# Mutating a minibinder against a bacterial GAF domain-containing protein

Target, a bacterial GAF domain-containing protein: MDVLTLATVTNLLSVARRCTRAQAGTVYRREAEGLVFLVTQNDTLAHSVGHAASADLLTRIPLRSTEPSVAMYVALTGMTLDIPDAYAIPADKPYAFDPRIDARSGFRTVSMLVVPLRSPIDGVLQLINATNDHGDIVPFSCDAEPAIQELVSVESEALPRLDAPA

Starting minibinder: RRRELERILRELERQLREAVETSPDGIAVIPLTFDDGRTLVLLMNVTPENLDRAIEVGSAAVRVFFDQ

Folding the sequences together gives this model.
Amino acid sequence: MDVLTLATVTNLLSVARRCTRAQAGTVYRREAEGLVFLVTQNDTLAHSVGHAASADLLTRIPLRSTEPSVAMYVALTGMTLDIPDAYAIPADKPYAFDPRIDARSGFRTVSMLVVPLRSPIDGVLQLINATNDHGDIVPFSCDAEPAIQELVSVESEALPRLDAPA
Amino acid sequence: RRRELERILRELERQLREAVETSPDGIAVIPLTFDDGRTLVLLMNVTPENLDRAIEVGSAAVRVFFDQ
């Protein structure tokens, strides 16, 4: 892992969370057998405890046919997903929210904005729980998706490839 | 303020050194908690051979997050 890459990804996540007022977020890297997170940030310990306790669950075999998580679906398809409530995803969607990390930590994921990271870096930026001026968790605003897609586009021109040395 | 950053950097190093001794796959999950309640979790590959580099890599990420 390159020093510039991890620090740059950390900064990308911080900027994205600030732009969208997201309570938490994660950057994942795609590996052959699934997603592995690189960085998680949050305003609470519960999300971090869940990730620390659940590292083995963050890597799964990519399955096109059955039960891709939200993040895995974004990684596989390259589509952005804007989900108002992770626990209310319609059953006919080709993806589902995986509640296991929430269950281990007591943290509750509600709104999600999940964006694929650039080619040739195969990864995912996941933003969780946008907040309003009262501190309530709300769906991400309609301006969030284009703002984050532009942020990712600009940053991808600056980032070195995660899978290649110099 | 500066004391906090030094505490977090020491904790990162401590966790990386522990992971070298205990992680069979060379994978370390490093949860870090800041005084304001924010948390940062890093996943890093660490071996006895790359430990100094891993500390450098993790420290840079910590400094970026701390300055936010």
């Amino acid at each position: 892992m390159d020093v510039l890459t991890l620090a740059t990804v950390t900064n990308l996540l911080s900027v994205a969370r600030r732009c969208t007022r997201a309570q938490a977020g994660t950057v994942y890297r795609r590996e052959a057998e699934g997603l592995v997170f690189l960085v998680t940030q949050n305003d609470t310990l519960a999300h971090s405890v869940g990730h620390a306790a659940s590292a083995d669950l963050l890597t799964r075999i990519p399955l096109r046919s059955t039960e891709p998580s939200v993040a895995m679906y974004v990684a596989l398809t390259g589509m952005t997903l804007d989900i108002p409530d992770a626990y209310a995803i319609p059953a006919d969607k080709p993806y589902a929210f995986d509640p296991r990390i929430d269950a281990r930590s007591g943290f509750r994921t509600v709104s999600m904005l999940v964006v694929p990271l650039r080619s040739p870096i195969d990864g995912v930026l996941q933003l969780i729980n946008a907040t309003n001026d009262h501190g309530d968790i709300v769906p991400f605003s309609c301006d969030a998706e284009p703002a984050i897609q532009e942020l990712v586009s600009v940053e991808s021109e600056a980032l070195p490839r995660l899978d290649a040395p110099a | 303020r500066r004391r906090e950053l030094e505490r977090i950097l020491r904790e990162l190093e401590r966790q990386l050194r522990e992971a070298v001794e205990t992680s069979p796959d060379g994978i370390a999950v490093i949860p870090l908690t800041f005084d304001d309640g924010r948390t940062l979790v890093l996943l890093m590959n660490v071996t006895p051979e790359n430990l100094d580099r891993a500390i450098e890599v993790g420290s840079a990420a910590v400094r970026v997050f701390f300055d936010q």

All structures and binding changes described here were computed by a model, and none was observed experimentally.

## Trial 1: L to K at position 42, R to Q at 53, Q to M at 68

These three binder mutations were predicted to weaken binding severely, so the starting sequence remained the working design. L42, on the binder's second strand, had packed against target L6 and V39. R53, on its second helix, had touched target V3, and the terminal Q68 had hydrogen-bonded to target N11 and R18. The variant could not be placed reliably. A charge in the hydrophobic site around position 42 was a plausible cause, though not an isolated one.

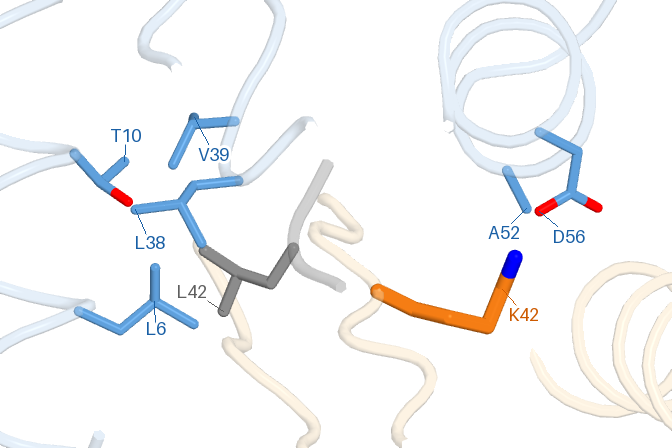
L to K at position 42 near target L6 and V39, with the old side chain gray, the new one orange and target residues blue. Here and below, any dashes link polar atoms that lie close in one sampled model; some don't hold up in repeat predictions, and the text doesn't count them.

## Trial 2: G to V at position 37, T to Q at 39, V to L at 41

With these mutations, predicted affinity was much lower. All three enlarged residues on the binder's second strand, which paired with a target strand through backbone hydrogen bonds from binder T39 to target N42 and binder V41 to target T40. Binder G37 had just grazed the target loop from D43 to L45. The added bulk may have disturbed the pairing, but no dependable pose emerged to show it.

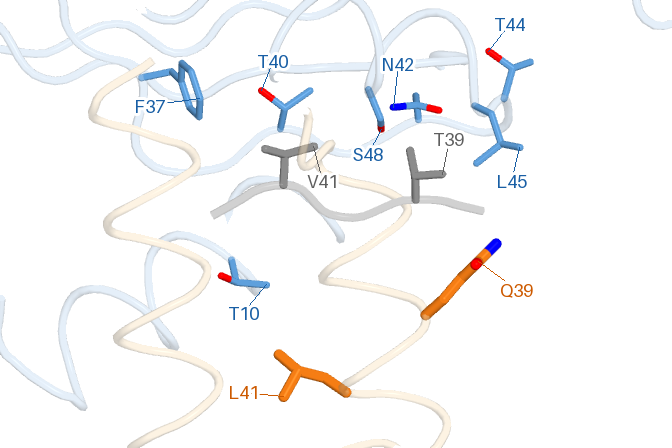
T to Q at position 39 and V to L at 41, overlaid on the earlier pose beside target F37, T40 and N42.

## Trial 3: T to H at position 39, M to Y at 44, V to R at 64

This variant scored far below the working design. Binder T39 had hydrogen-bonded to target S48 and the backbone of target T44. Binder M44 and V64 had rested on a target helix, the first against L6 and the second against A7, T10 and N11. Each replacement was larger, and one added a charge. With the complex left uncertain, I could not separate their effects.

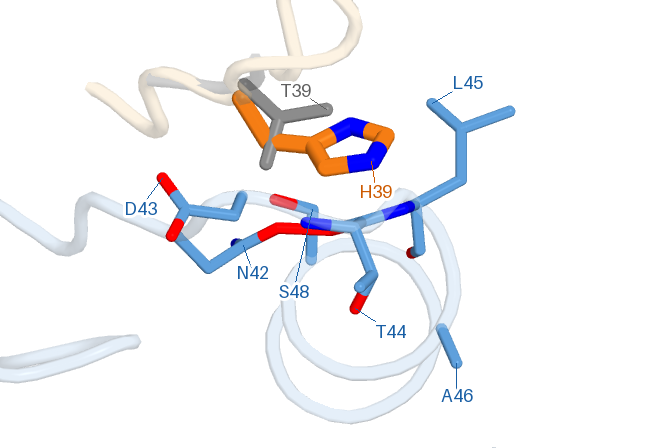
T to H at position 39, overlaid on the earlier pose near target N42, T44, L45 and S48.

## Trial 4: L to R at position 42, E to D at 56, F to L at 65

By the model, this combination was much less likely to bind, and it gave no trustworthy pose. It again put a charge where binder L42 had met target L6 and V39. It also shortened binder E56, which had leaned on target V3, and removed the ring of binder F65 from target Q41. Any of these could have contributed.

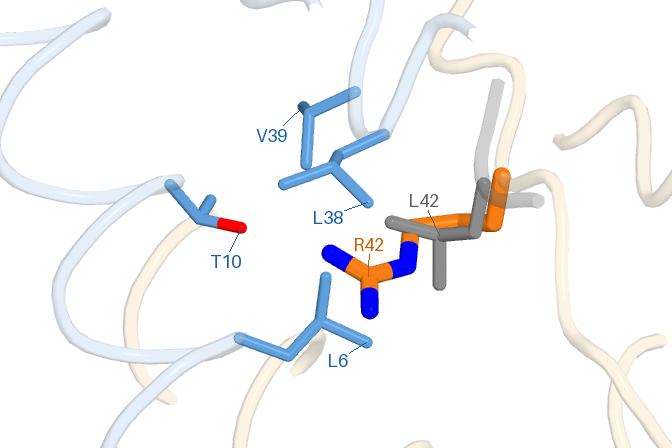
L to R at position 42, overlaid on the earlier pose among target L6, T10, L38 and V39.

## Trial 5: R to K at position 53

This mutation was predicted to weaken binding. Lysine kept the positive charge but made only slight contact with target V3, where arginine had packed. Farther away, binder T39 lost its hydrogen bonds to target T44 and S48, and binder V29 left target A52. Those distant losses suggested a small change in how the binder sat, which may have mattered more than the local contact.

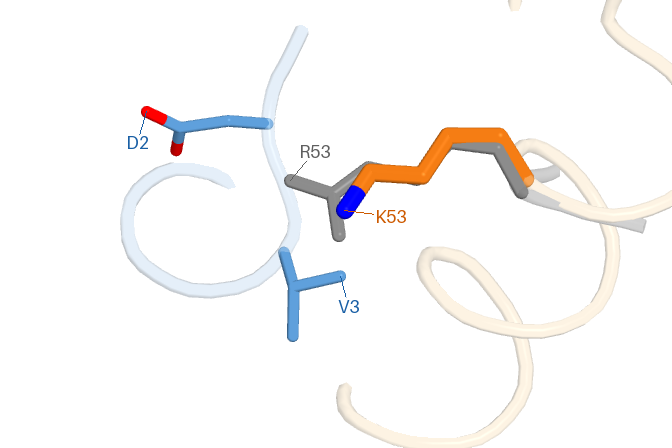
R to K at position 53 beside target D2 and V3.

## Trial 6: L to Q at position 42

Predicted affinity was lower with glutamine here. Binder L42 had bridged L6 on the target's helix and V39 on its strand, whereas Q42 only brushed target L6, F37 and L38. Binder T39 also lost its hydrogen bond to the target T44 backbone. The two side chains are of similar size, so the polar amide was probably the difficulty in a site suited to hydrocarbon.

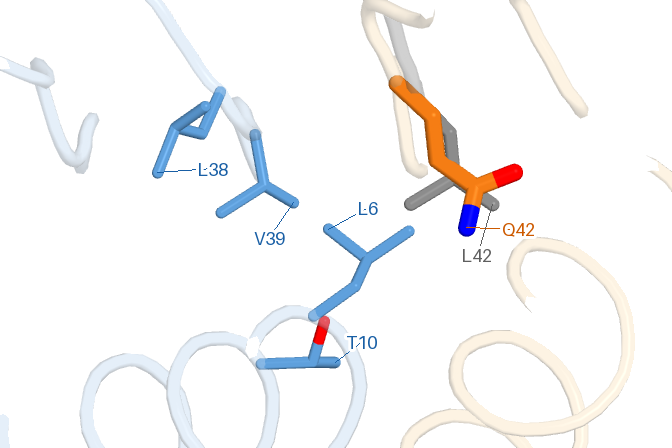
L to Q at position 42 with target L6, T10, L38 and V39.

## Trial 7: F to L at position 65

On its own, this mutation was predicted to weaken binding greatly. The ring of F65, on the binder's second helix, had lain against target Q41, and with leucine the model found no convincing complex. That contact alone hardly explained so large an effect. The ring may also have braced the binder's helix against its own strands. This mutation could have accounted for trial 4 without help from the other two.

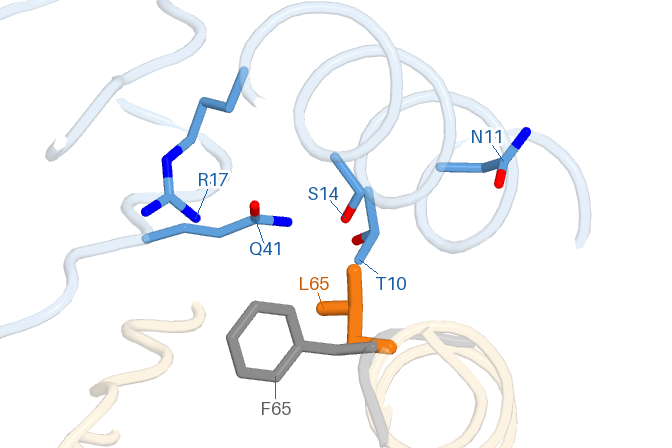
F to L at position 65, overlaid on the earlier pose near target T10, S14 and Q41.

## Trial 8: S to D at position 23, R to E at 53, A to V at 61

These mutations left the variant far below the working design in the model's ranking. Binder S23 lay in a loop with no consistent target contact, R53 had touched target V3, and A61 had sat against target L6. A branched valine might have crowded the meeting of the binder and target helices, but the pose was unresolved and two charge changes came with it.

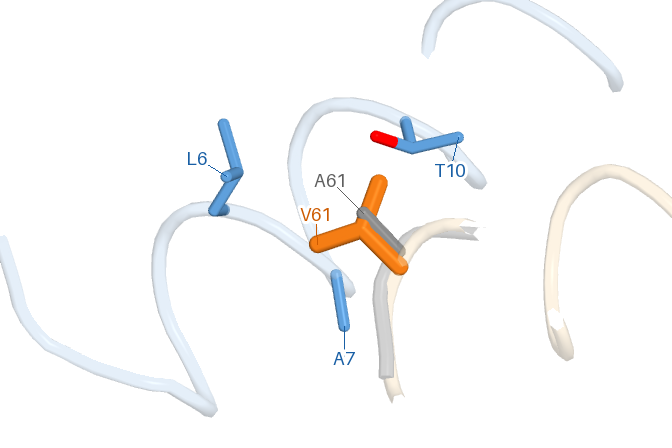
A to V at position 61, overlaid on the earlier pose facing target L6, A7 and T10.

## Trial 9: T to F at position 39, L to N at 43, R to E at 53

Together these mutations were predicted to strengthen binding, and all three entered the working design. Binder F39 kept the backbone hydrogen bond to target N42, but traded threonine's contacts with target T44, L45 and S48 for packing against target N42 and H51. Binder N43 kept its backbone pairing with target L38 and its packing on target F37. It gave up target V36, but packed on L38 and added a hydrogen bond to the F37 backbone. Binder E53 made no lasting target contact.

Nearby, binder V29 exchanged target A52 for T59, while binder V41 and V64 lost target S48 and A7, respectively. Broader packing at one end of the strand and an amide bonding at the other were reasonable explanations, but no single mutation could be credited.

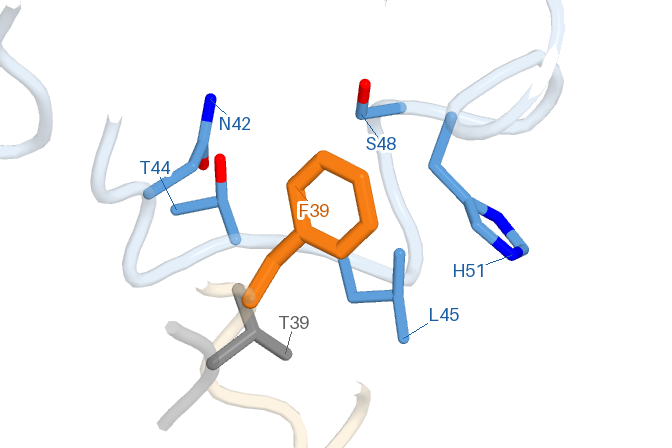
T to F at position 39 among target N42, L45, S48 and H51.

## Trial 10: Q to S at position 68

The serine variant scored above the working design and replaced it. The binder's terminal Q68 had been hydrogen-bonding to target N11 and packing on target S14, while S68 merely skimmed S14. The contacts therefore did not explain the gain. An exposed hydrogen bond at a chain end is often worth little, since water competes for it and a flexible side chain must be held still.

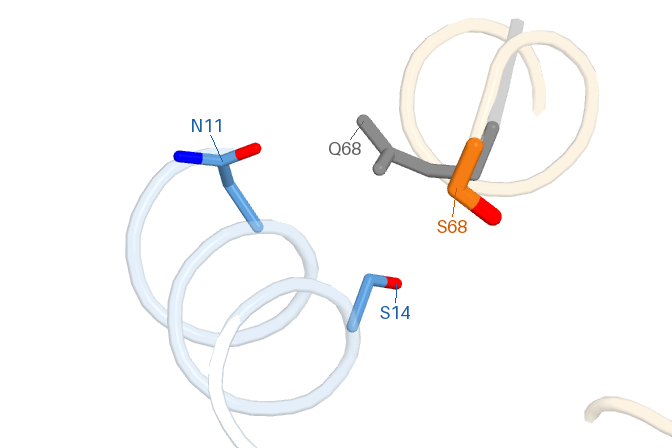
Q to S at position 68 beside target N11 and S14.

## Trial 11: L to G at position 42

Glycine here made the binder much less likely to bind, by the model. The packing of binder L42 on target L6 and V39 disappeared, leaving only faint contact with target F37 and L38. Glycine probably both emptied the hydrophobic site and loosened the strand. Taken with the glutamine of trial 6, this argued for nonpolar bulk at this position.

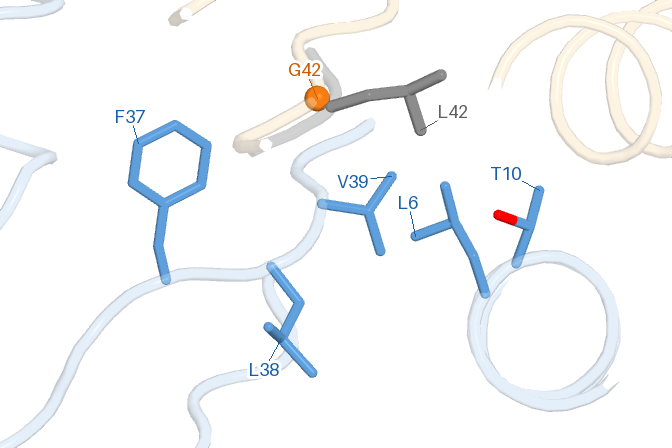
L to G at position 42 with target L6, F37, L38 and V39.

## Trial 12: F to T at position 39, A to Y at 61, S to L at 68

Predicted affinity fell steeply with this set, and the binder had no well-defined placement. The mutations removed the binder ring that had packed on target N42 and H51, put a large ring where binder A61 met target L6, and made the terminal residue near target S14 hydrophobic. I suspected the tyrosine most, since threonine at position 39 had allowed a complex in the starting design.

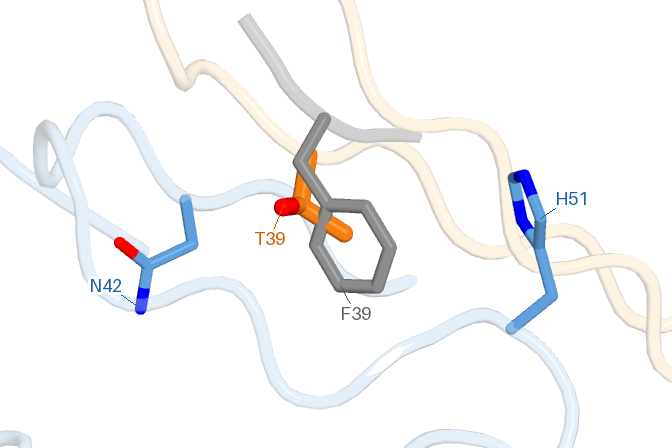
F to T at position 39 near target N42 and H51.

## Trial 13: G to N at position 58

This mutation was predicted to weaken binding sharply. On the binder's second helix, both G58 and N58 made only marginal contact with target L6, so the interface offered no clear explanation. Glycine may have permitted close packing within the binder that left no room for an amide side chain.

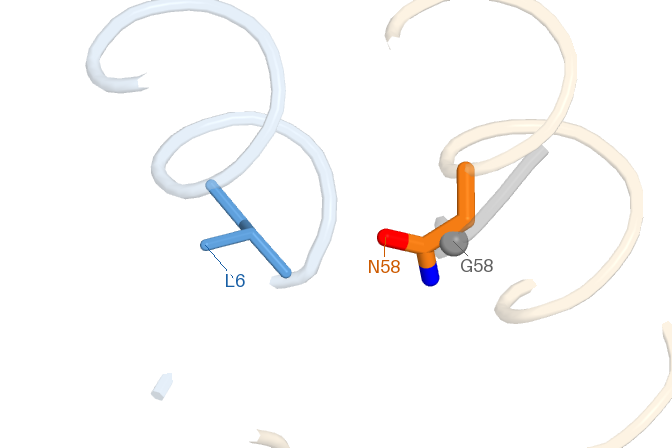
G to N at position 58 beside target L6.

## Trial 14: F to L at position 39

Predicted affinity was essentially unchanged, and the working design kept phenylalanine. Binder L39 preserved the backbone hydrogen bond to target N42 but packed on target L45 instead of N42 and H51. Binder T33 also gained contact with target A46. An aromatic ring was apparently unnecessary here, since another sizeable hydrophobic residue could find a different partner.

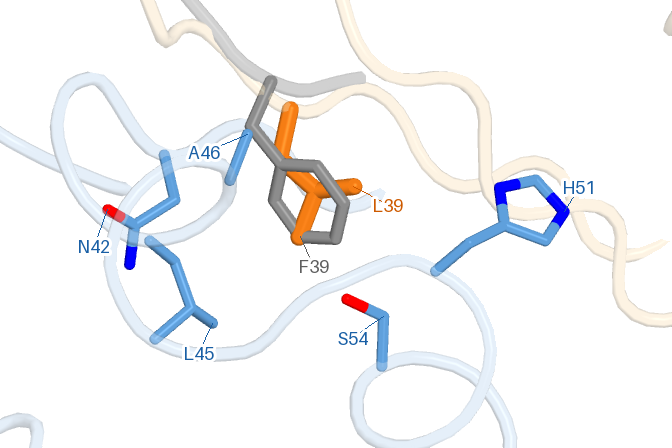
F to L at position 39 among target N42, L45, A46 and H51.

## Trial 15: F to H at position 39, L to E at 42, N to F at 43

This variant scored far below the working design. The binder shifted, and its positions 39 and 43 lost their backbone hydrogen bonds to target N42 and L38. Binder H39 only grazed target S48, E42 had no stable partner, and F43 packed on target F37 and T40. Binder V41 also came off target F37. A carboxylate facing the hydrophobic site fitted the pattern at position 42, though all three mutations may have helped unseat the strand.

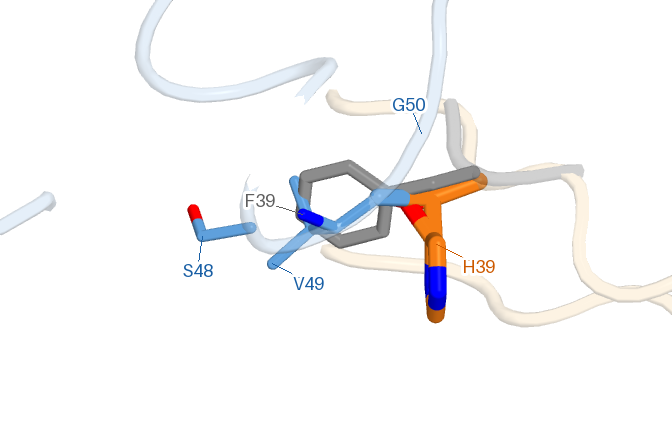
F to H at position 39 near target S48, V49 and G50, with the old binder overlaid on the new pose.

## Trial 16: L to M at position 32, F to T at 39, N to V at 43

The model made this variant less likely to bind. Neither residue at position 32, on the binder's first strand, engaged the target consistently. Binder T39 returned to target L45 and S48, and binder V43 packed on target F37 and L38 but could not make asparagine's side-chain hydrogen bond. Binder V41 lost target F37, although positions 39 and 43 kept their backbone pairing. The result suggested that F39, N43 or both had contributed in trial 9.

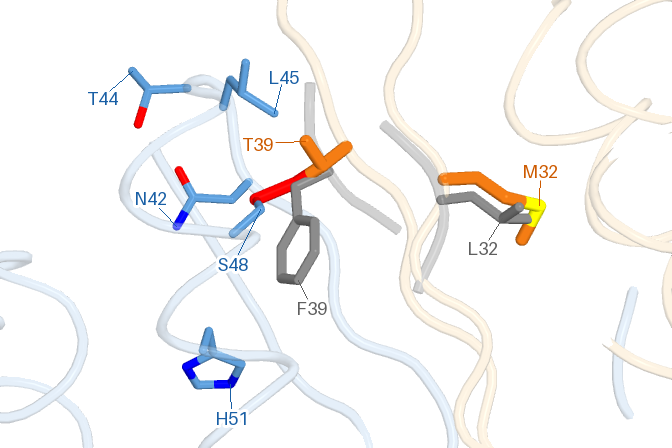
F to T at position 39 and L to M at 32, with target N42, L45, S48 and H51.

## Trial 17: L to R at position 40, A to E at 60, A to R at 61

These mutations were predicted to weaken binding drastically. Binder L40 had lightly touched the target strand from V39 to Q41, A60 had lain close to target V3 and A7, and A61 had packed on target L6. Three charged side chains in this largely nonpolar region were probably hard to accommodate, but no credible pose showed which mattered.

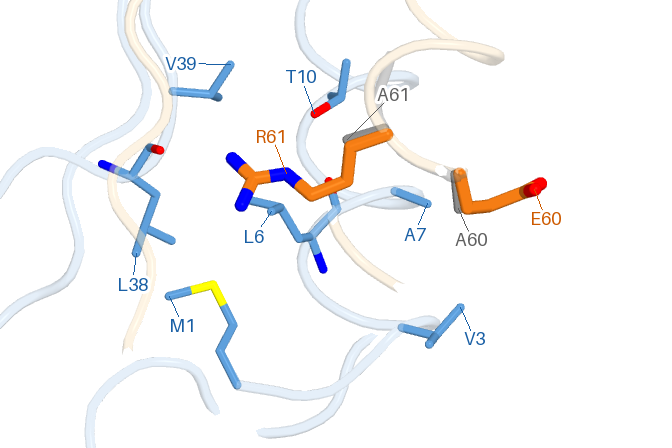
A to R at position 61 and A to E at 60, overlaid on the earlier pose near target V3, L6, A7 and T10.

## Trial 18: A to Q at position 61

Predicted affinity was far lower with this mutation. Binder Q61 still touched target L6, and it added both packing and a hydrogen bond with target T10. However, binder L42 and M44 lost target L6, and binder N43 no longer packed on target L38. The longer side chain seemed to prop the surfaces apart, gaining a polar contact at the expense of the hydrophobic cluster. Crowding would also fit the variants carrying valine, tyrosine or arginine here.

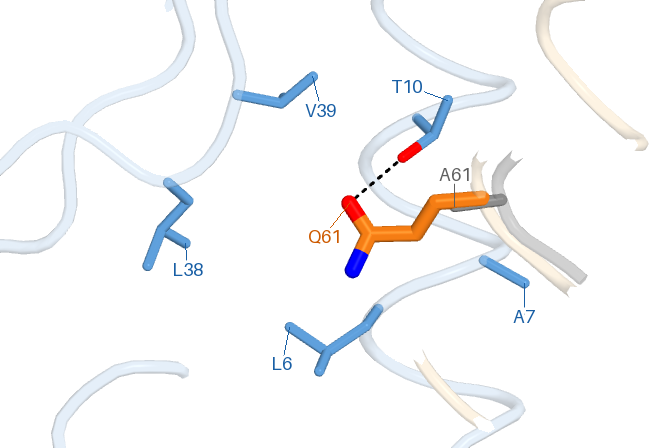
A to Q at position 61 facing target L6, T10, L38 and V39.

## Trial 19: V to K at position 57

This variant scored level with the working design, so valine stayed. V57, on the binder's second helix, had packed on target D2, V3 and L6. Lysine lost L6 but kept the other two and reached target M1, hydrogen-bonding to its backbone. At this edge of the interface the charged tip could probably stay near solvent, with the new contact offsetting the lost one.

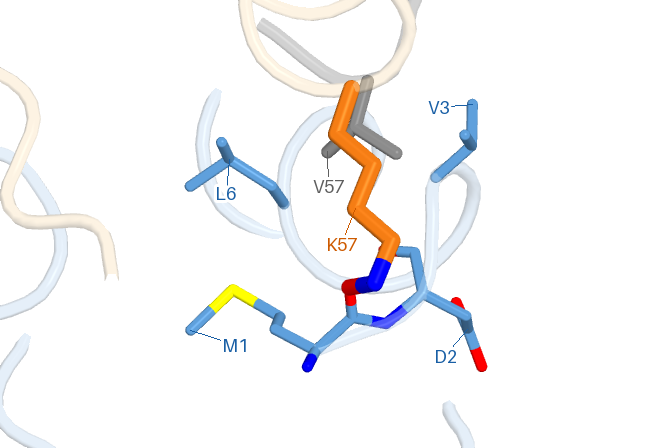
V to K at position 57 with target M1, D2, V3 and L6.

## The final design

The best design was the one from trial 10, carrying T to F at position 39, L to N at 43, R to E at 53 and Q to S at 68. It scored far above the starting design, and its interface was predicted with confidence.

Final sequence: RRRELERILRELERQLREAVETSPDGIAVIPLTFDDGRFLVLNMNVTPENLDEAIEVGSAAVRVFFDS

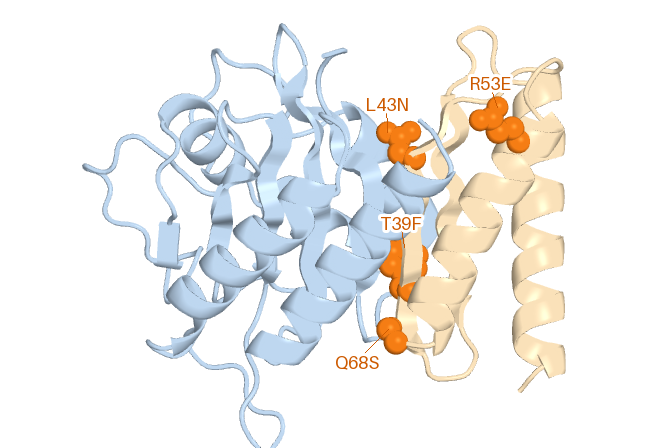
The final complex, with the target pale blue, the binder pale orange and side chains that differ from the start as orange spheres.

## What the predictions favored against this target

The predictions favored a binder strand paired through positions 39, 41 and 43 with the backbone of target N42, T40 and L38, alongside a hydrophobic cluster of binder L42, M44, V57 and A61 around target L6. Position 42 preferred leucine to a polar residue or glycine. Position 39 accepted phenylalanine or leucine. Asparagine at 43 offered a hydrogen bond to the target F37 backbone, though its benefit was never isolated.

On the binder's helix, the model favored glycine at 58, alanine at 61 and phenylalanine at 65, against target Q41. The edges were more permissive: position 57 tolerated lysine, position 68 did better with serine than glutamine, and position 53 could do without its contact to target V3. The changes to avoid were polar or charged groups at 42, added bulk at 58 or 61, loss of the ring at 65, and new hydrogen bonds gained at the cost of packing around target L6.